The starting design is a 74-residue minibinder that lays its first helix along a largely helical face of the core-binding domain of the tyrosine recombinase XerC from Pseudomonas aeruginosa. Every structure and every effect on binding described here is a computed estimate, and none has been measured.

The target sequence is: MRADLDAFLEHLRSERQVSAHTLDGYRRDLLKILALAEKAGLSDWNALDTRSLRTFVARLHQQGQSSRSLARLLSATRGLYQYLL

The starting binder sequence is: MKSLSKKELIEAINELQRKFLVKYGLKTWIRFKKKYGSEEKAKEALKRYLESQKKLYVIYEPLFEELEKKRRKQ

Computed backbone of the complex, before any changes:
């Protein structure tokens, strides 16, 4: 799972020329999803389903993540899955 | 089968994101209603605020750029 996350962030850095600020935000957001997925016993991004996604997002919201921060996290997650094709 | 599962996940992401953008917009809307006192003026001010602050671009821009790149690749 971590290798795919790192490859996506490198893709954004090298091919999209995304700002360092945006990359930092995406990295932090995706690491939160990765940590929750690993804690839930997932070993592959393809094993994450819609139920797990909703649970992870709800947990982050309960922990204090703002609506704006969660919207950014969801943008990063969508980009990751689009990349993983 | 795998493409359908991925499509379902993307749709769930979009649904959740819309929920949080609505919550964010509602907070700004309440502030603008209180400031302007007129629902019509508050709606117009909110629209201009979001456009001028590029809040939608900050939240959506990296995703829209990724989608545009993949569409052009085809």
């Amino acid at each position: 799972m971590r290798a795919d996350l790192d490859a996506f962030l490198e893709h954004l850095r090298s091919e999209r020329q995304v700002s360092a600020h945006t990359l930092d935000g995406y990295r932090r957001d995706l690491l939160k999803i990765l940590a929750l997925a690993e804690k839930a016993g997932l070993s592959d991004w393809n094993a994450l389903d819609t139920r797990s996604l909703r649970t992870f997002v709800a947990r982050l919201h309960q922990q204090g993540q703002s609506s704006r921060s969660l919207a950014r996290l969801l943008s990063a997650t969508r980009g990751l899955y689009q990349y993983l094709l | 089968m795998k493409s359908l599962s991925k499509k379902e996940l993307i749709e769930a992401i979009n649904e959740l994101q819309r929920k949080f953008l609505v919550k964010y917009g509602l907070k700004t809307w309440i502030r603008f209603k209180k400031k302007y006192g007129s629902e019509e003026k508050a709606k117009e001010a909110l629209k201009r605020y979001l456009e001028s602050q590029k809040k939608l671009y900050v939240i959506y821009e990296p995703l829209f750029e990724e989608l545009e790149k993949k569409r052009r690749k085809q």

The binder's Leu9, Ile13, Leu16 and Phe20 form a nonpolar ridge that covers the target's Leu53, Val57, Leu70, Leu74 and Tyr81. Alongside it, binder Gln17 hydrogen-bonds to target Ser75, Arg78 and the backbone of Ala71, binder Asn14 also bonds to Arg78, and binder Glu15 forms a salt bridge with target Arg54. Farther along the helix, Leu21 and Tyr24 rest on the target's Ala71 and Arg68, respectively. Each mutant is made from and compared with the best design so far, called the template.

Leu16Ser+Phe20Ile+Val58Tyr is predicted to weaken binding. In the template, binder Leu16 and Phe20 cover a hydrophobic stretch of the target that includes Leu53, Val57 and Leu74, while binder Val58 has no stable partner. The mutant cannot be placed reliably on the target. A small polar serine and the loss of an aromatic ring probably leave that stretch poorly covered, although the swaps cannot be judged separately.

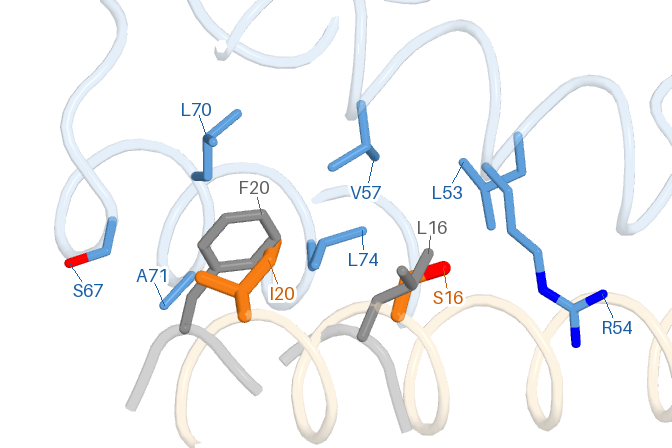
Phe20Ile and Leu16Ser near target Leu53, Val57, Leu70 and Leu74, with old side chains in gray, new ones in orange and target residues in blue. These views use one predicted model apiece and draw its polar contacts as dashes; the description keeps to bonds found in a majority of the models.

Ile13Leu+Gln17Trp+Glu65Trp amounts to a computed setback. Binder Ile13 normally sits among target Leu53, Leu74, Thr77 and Arg78, whereas binder Glu65 makes no lasting contact. No dependable binding geometry emerges for the mutant. One plausible cause is that the bulky tryptophan at position 17 cannot reproduce the hydrogen bonds of glutamine, whose amide both donates and accepts.

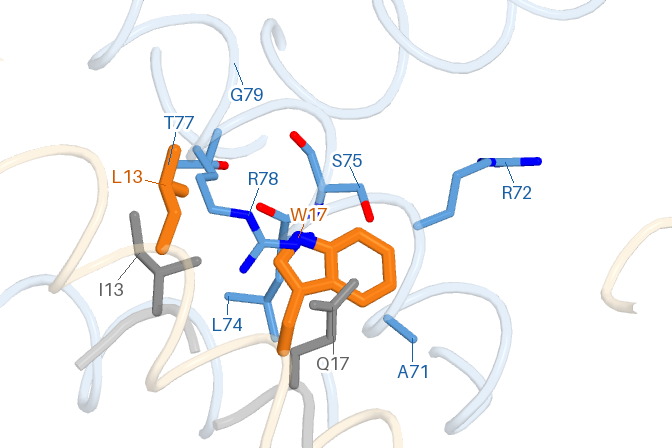
Gln17Trp and Ile13Leu, with the mutant laid onto the earlier design's pose, beside target Ala71, Leu74, Ser75, Thr77 and Arg78.

Lys23Phe is expected to make the binder looser than the template. The lysine only grazes target His61 and Ser67, and the mutant's placement is uncertain. An aromatic ring may be ill suited to this polar edge, but such slight contacts do not explain the loss.

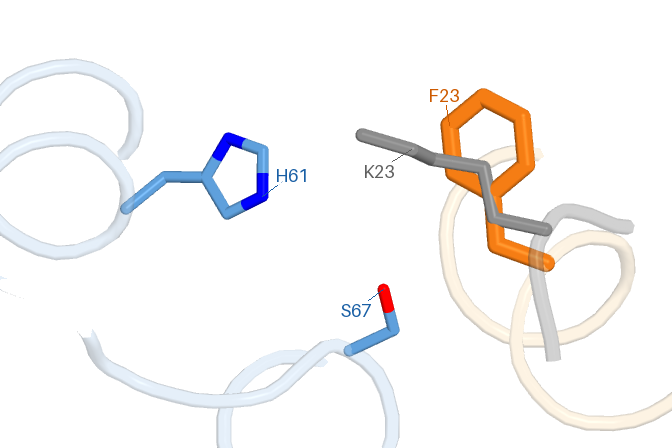
Lys23Phe beside target His61 and Ser67.

Modelled engagement of the target by Lys23Glu+Lys55Ile+Glu65Lys intensifies greatly, and this mutant becomes the template. Binder Glu23 now lies against target Ser67 and hydrogen-bonds to it. Neither position 55, in a binder loop, nor position 65, in the third helix, holds a steady contact before or after. The new bond is the most visible change, but with three simultaneous swaps it cannot be assigned the gain.

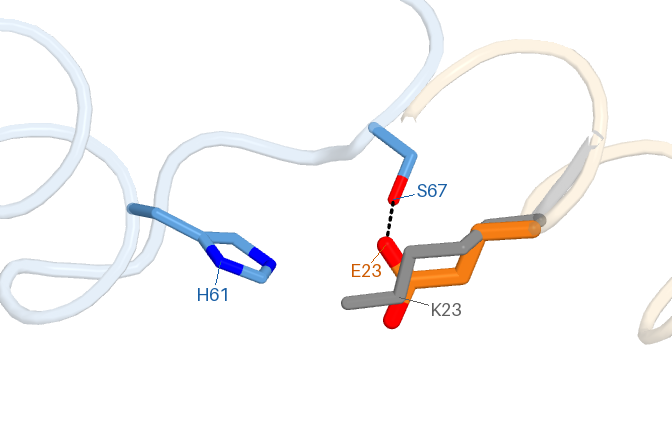
Lys23Glu beside target His61 and Ser67.

With Tyr24Ala, predicted binding deteriorates. The binder's tyrosine lies against target Arg68, whereas alanine scarcely reaches that residue or the adjacent Ser67. A broad ring offers a good surface for an arginine side chain, and a methyl group is presumably too short to replace it.

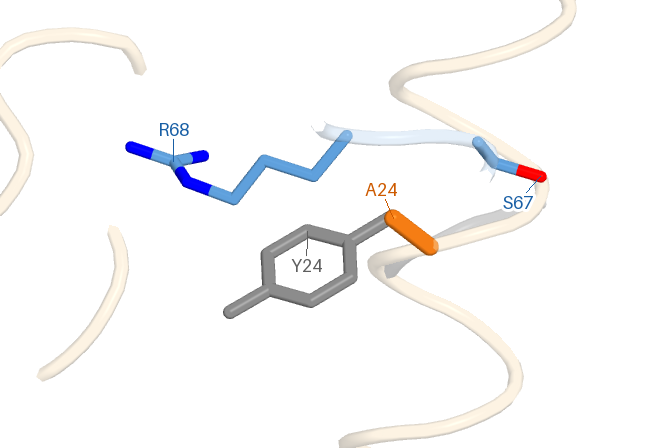
Tyr24Ala beside target Ser67 and Arg68.

The computed verdict on Glu23Lys is a large improvement, and it is carried forward. Restoring the lysine gives up the hydrogen bond to target Ser67 and leaves only glancing contact there. Elsewhere, binder Lys54 comes to rest on target Thr22 and Arg72, and its backbone bonds to target Tyr26. In this template the rest of the loop is also engaged, with Ile55 against target Ala71 and Arg72 and the backbone of Leu56 and Tyr57 bonded to the target.

How position 23 influences the loop is unclear. However, the design now differs from the start only by Lys55Ile+Glu65Lys, so that pair accounts for the net gain, and the glutamate is a liability despite its hydrogen bond.

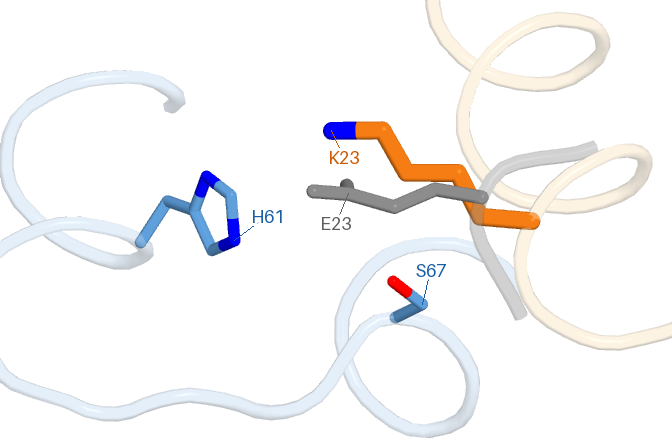
Glu23Lys beside target His61 and Ser67.

Asn14Asp+Leu16Ile+Leu56Phe is predicted to give a far looser binder. Locally, little seems amiss: Asp14 forms a salt bridge with target Arg78, and Ile16 touches the same residues as leucine. The backbone at binder position 56, however, keeps its bond to target Ser75 while losing those to Tyr26 and Arg78. Binder Gln17 and Tyr57 also lose their bonds to Arg78, and binder Lys54 its bond to Tyr26. The salt bridge apparently fails to compensate for this wider disruption, whichever swap causes it.

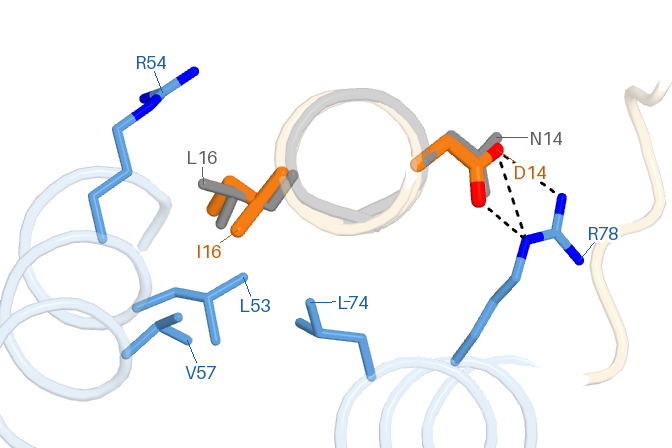
Leu16Ile and Asn14Asp with target Leu53, Arg54, Val57, Leu74 and Arg78.

Computed engagement wanes sharply with Phe20Thr. The binder's phenylalanine spans target Val57, His61, Ser67, Leu70 and Leu74, and without it the complex has no well-defined arrangement. This lone swap shows that position 20 matters in its own right, probably because a small, polar threonine cannot fill so broad and nonpolar a site.

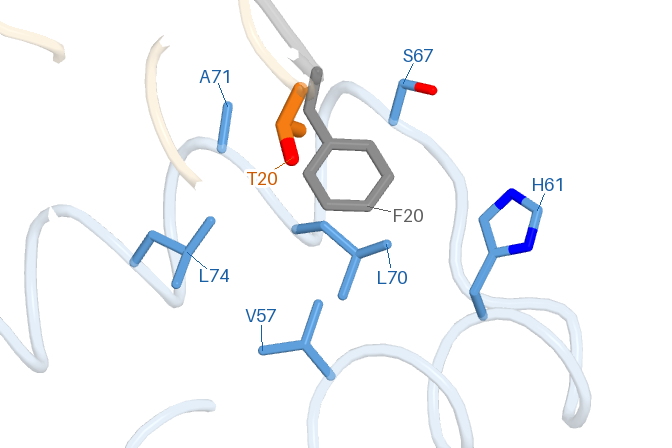
Phe20Thr among target Val57, His61, Ser67, Leu70 and Leu74.

For Leu16Ile+Gln53Asn, the prediction is that binding deteriorates severely. Binder Leu16 contacts target Leu53, Arg54, Val57 and Leu74, while binder Gln53 merely brushes target Arg68 and Arg72. The mutant's contacts are too uncertain to read. Suspicion falls on Leu16Ile, shared with an earlier unfavorable mutant, because branching next to the backbone changes how a side chain fits from a helix, but neither mutant isolates it.

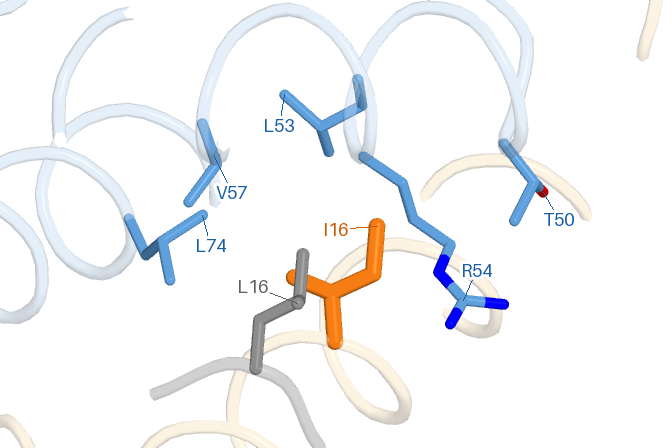
Leu16Ile with target Thr50, Leu53, Arg54, Val57 and Leu74.

Leu16Lys+Gln17Asn+Tyr24Glu is a major modelled setback. No trustworthy complex results, and each swap has a plausible cost. Lysine brings a positive charge to a nonpolar patch next to target Arg54, asparagine shortens the reach toward target Ser75 and Arg78, and glutamate removes the ring that covers target Ser67 and Arg68. Any attraction between that glutamate and Arg68 appears insufficient to rescue the combination.

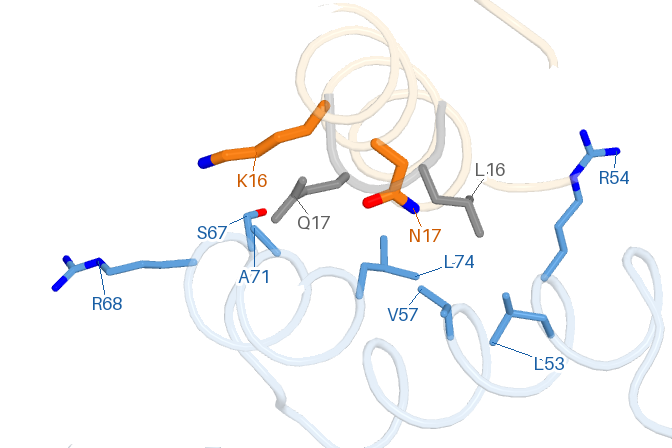
Gln17Asn and Leu16Lys near target Leu53, Arg54, Val57, Ala71 and Leu74.

Leu21Ile is expected to loosen binding greatly. Binder Leu21 rests on target Ala71, and the isoleucine mutant finds no convincing position on the target. The effect is larger than this modest contact would suggest. Because the side chains are isomers, shape is the likely issue, perhaps because the close approach to a small alanine leaves little room for branching near the backbone.

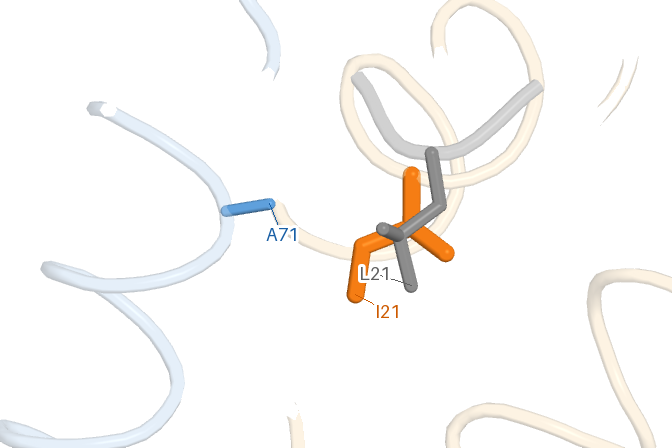
Leu21Ile beside target Ala71.

Predicted engagement by Lys6Ile+Leu16Tyr+Tyr24Met falls steeply. In the template, binder Lys6 bonds to the backbone of target Leu84 and leans on Leu85. The mutant's geometry is unresolved, but an isoleucine side chain cannot make that bond, tyrosine may be too large for the site of binder Leu16, and methionine lacks the flat face that binder Tyr24 presents to target Arg68.

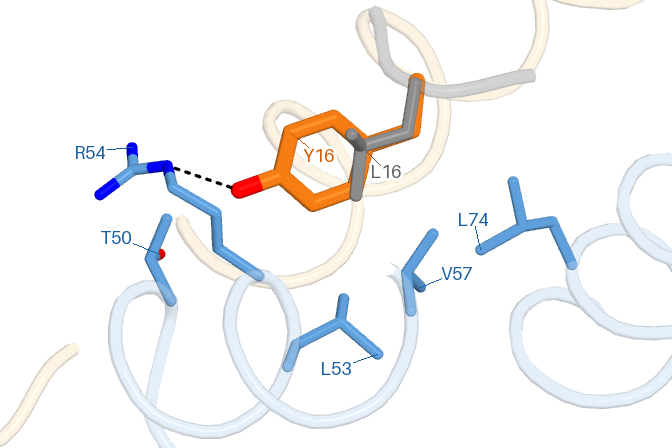
Leu16Tyr with target Thr50, Leu53, Arg54, Val57 and Leu74.

The upshot of Leu9Gly+Phe20Pro is that computed binding deteriorates drastically. Binder Leu9 ordinarily covers target Asp49, Thr50, Leu53 and Tyr81, and Phe20 anchors the opposite end of the ridge. The mutant cannot be positioned with any certainty. Besides removing nonpolar surface, both swaps probably destabilize the helix, since glycine is unusually flexible and proline lacks the backbone hydrogen needed for helical bonding.

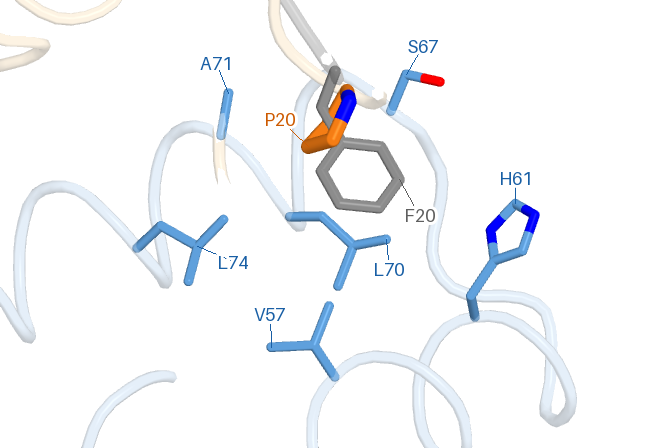
Phe20Pro among target Val57, His61, Ser67, Leu70 and Leu74.

Glu8Gly+Ile13Leu+Ile55Val registers as a large predicted setback. Binder position 8 only skims target Thr50 in either form. Leu13 retains target Leu53, Thr77 and Arg78 but misses Leu74, and the shorter Val55 retains target Ala71 but misses Arg72. Binder Leu9 and Lys54 also part from target Asp49 and Arg72, respectively. Small packing losses may thus add up, possibly compounded by a glycine in the helix.

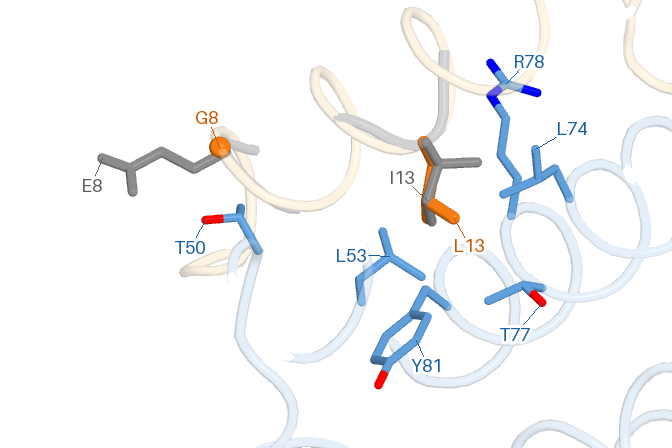
Ile13Leu and Glu8Gly with target Thr50, Leu53, Leu74, Thr77, Arg78 and Tyr81.

Lys54Gly+Tyr57Glu is modelled as a much looser binder than the template. Binder position 54 loses its hold on target Thr22, Tyr26 and Arg72, and position 57 its backbone bond to target Arg78. Between them, Ile55 leaves target Ala71 and Arg72, and Leu56 no longer bonds to target Ser75. A new hydrogen bond from binder Gln53 to target Arg68 seems a poor exchange for the release of so much of the loop.

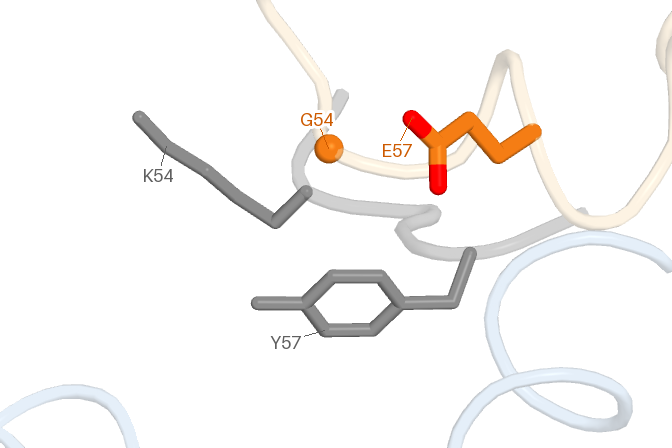
Lys54Gly and Tyr57Glu, with the old binder laid onto the new pose and no target residue near enough to be drawn.

With Lys54Gly+Tyr57Gly, predicted engagement strengthens, and the mutant becomes the template. Binder Gly54 gives up the lysine's packing but keeps the backbone bond to target Tyr26, and Gly57 keeps the one to target Arg78. Binder Leu9 loses its contact with target Asp49. No added contact explains the gain, although glycine may let the loop adopt its bound shape with less strain. Since this mutant differs from the preceding one only at position 57, glutamate there is what separates the two outcomes.

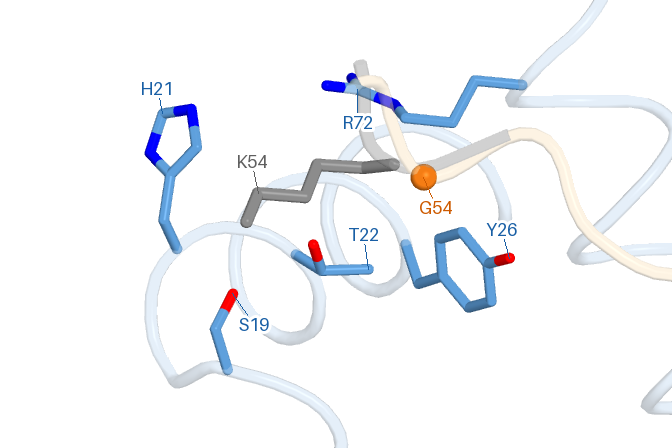
Lys54Gly near target Ser19, His21, Thr22, Tyr26 and Arg72.

For Tyr24Trp+Ile55Asn, binding is expected to deteriorate greatly. Binder Trp24 still lies on target Arg68 but no longer on Ser67, and Asn55 loses the isoleucine's contacts with target Ala71 and Arg72. The backbone bonds from binder Gly54 to target Tyr26 and from binder Leu56 to target Ser75 and Arg78 disappear as well. This suggests that a nonpolar side chain at position 55 seats the loop, though the tryptophan may share responsibility.

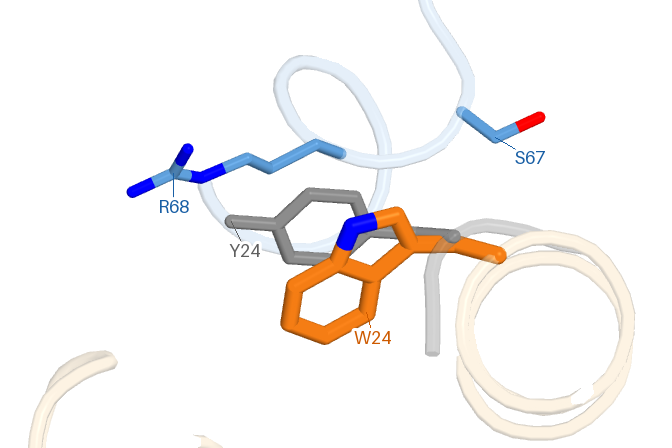
Tyr24Trp beside target Ser67 and Arg68.

Lys23Tyr+Leu56Asp comes out as a severe computed setback. Binder Tyr23 hardly meets target Ser67, and Asp56 loses the backbone bonds to target Ser75 and Arg78. Binder Leu21 and Ile55 both leave target Ala71, and binder Gly54 releases target Tyr26. Aspartate has the same backbone groups as leucine, so its charged side chain may favor another loop conformation. An aromatic residue at position 23, already unfavorable as phenylalanine, may also contribute.

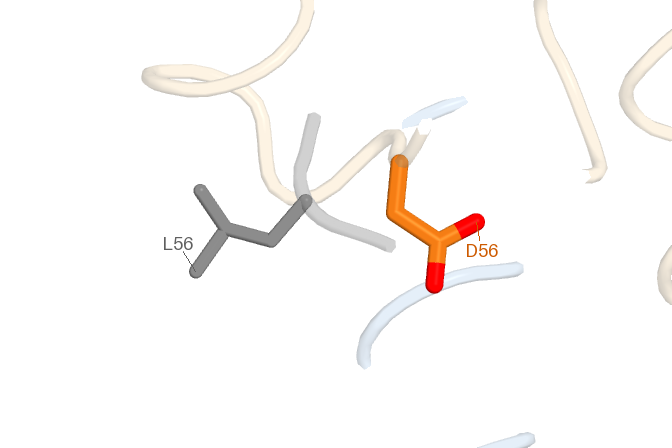
Leu56Asp, with the old binder laid onto the new pose and no target residue within drawing distance.

Glu8His+Leu56Phe is predicted to leave the binder neither appreciably tighter nor looser, and the template is retained. Binder His8 remains at the fringe of target Thr50, and Phe56 preserves the backbone bonds to target Ser75 and Arg78. Position 56 therefore appears to accept another large nonpolar residue. This hints that the cost of Asn14Asp+Leu16Ile+Leu56Phe arises in the helix, although the templates differ.

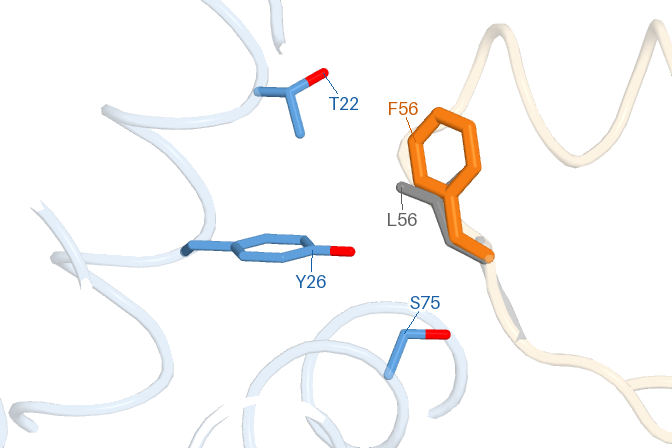
Leu56Phe near target Thr22, Tyr26 and Ser75.

The best design overall is the starting binder with Lys54Gly+Lys55Ile+Tyr57Gly+Glu65Lys. It is predicted to bind far better than the start, and its interface is modelled with confidence.

Its sequence is: MKSLSKKELIEAINELQRKFLVKYGLKTWIRFKKKYGSEEKAKEALKRYLESQGILGVIYEPLFKELEKKRRKQ

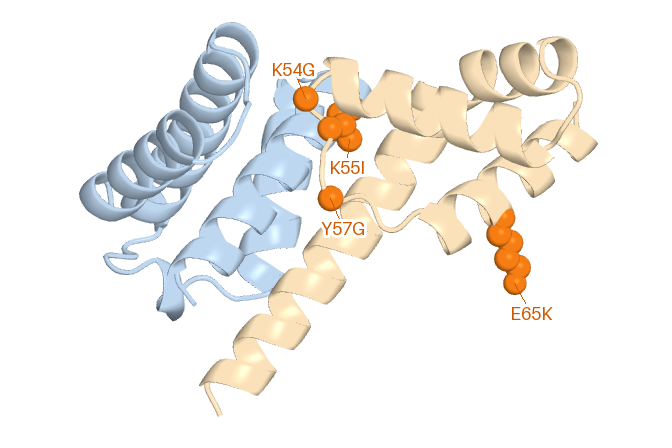
The whole final complex, with the target in pale blue, the binder in pale orange and the side chains that differ from the start as orange spheres.

Against this target, the predictions favor a closely fitted helix supported by a loop that binds largely through its backbone. On the binder helix, single swaps support a large aromatic residue at position 20, leucine at 21, tyrosine at 24, and lysine over glutamate or phenylalanine at 23. Contacts and combined swaps argue, less directly, for keeping Leu9, Ile13 and Leu16 on the target's nonpolar strip, and the neutral amides Asn14 and Gln17 beside target Arg78.

In the binder loop, the favored pattern is glycine at 54 and 57, isoleucine at 55, and leucine or phenylalanine at 56, presenting the backbone to target Tyr26, Ser75 and Arg78. The predictions disfavor acidic residues at 56 or 57, a polar residue at 55, and small, charged or helix-breaking residues along the ridge. Even exchanges between leucine and isoleucine call for caution, and a new hydrogen bond or salt bridge appears to be worth little if the surrounding packing and backbone bonds are lost.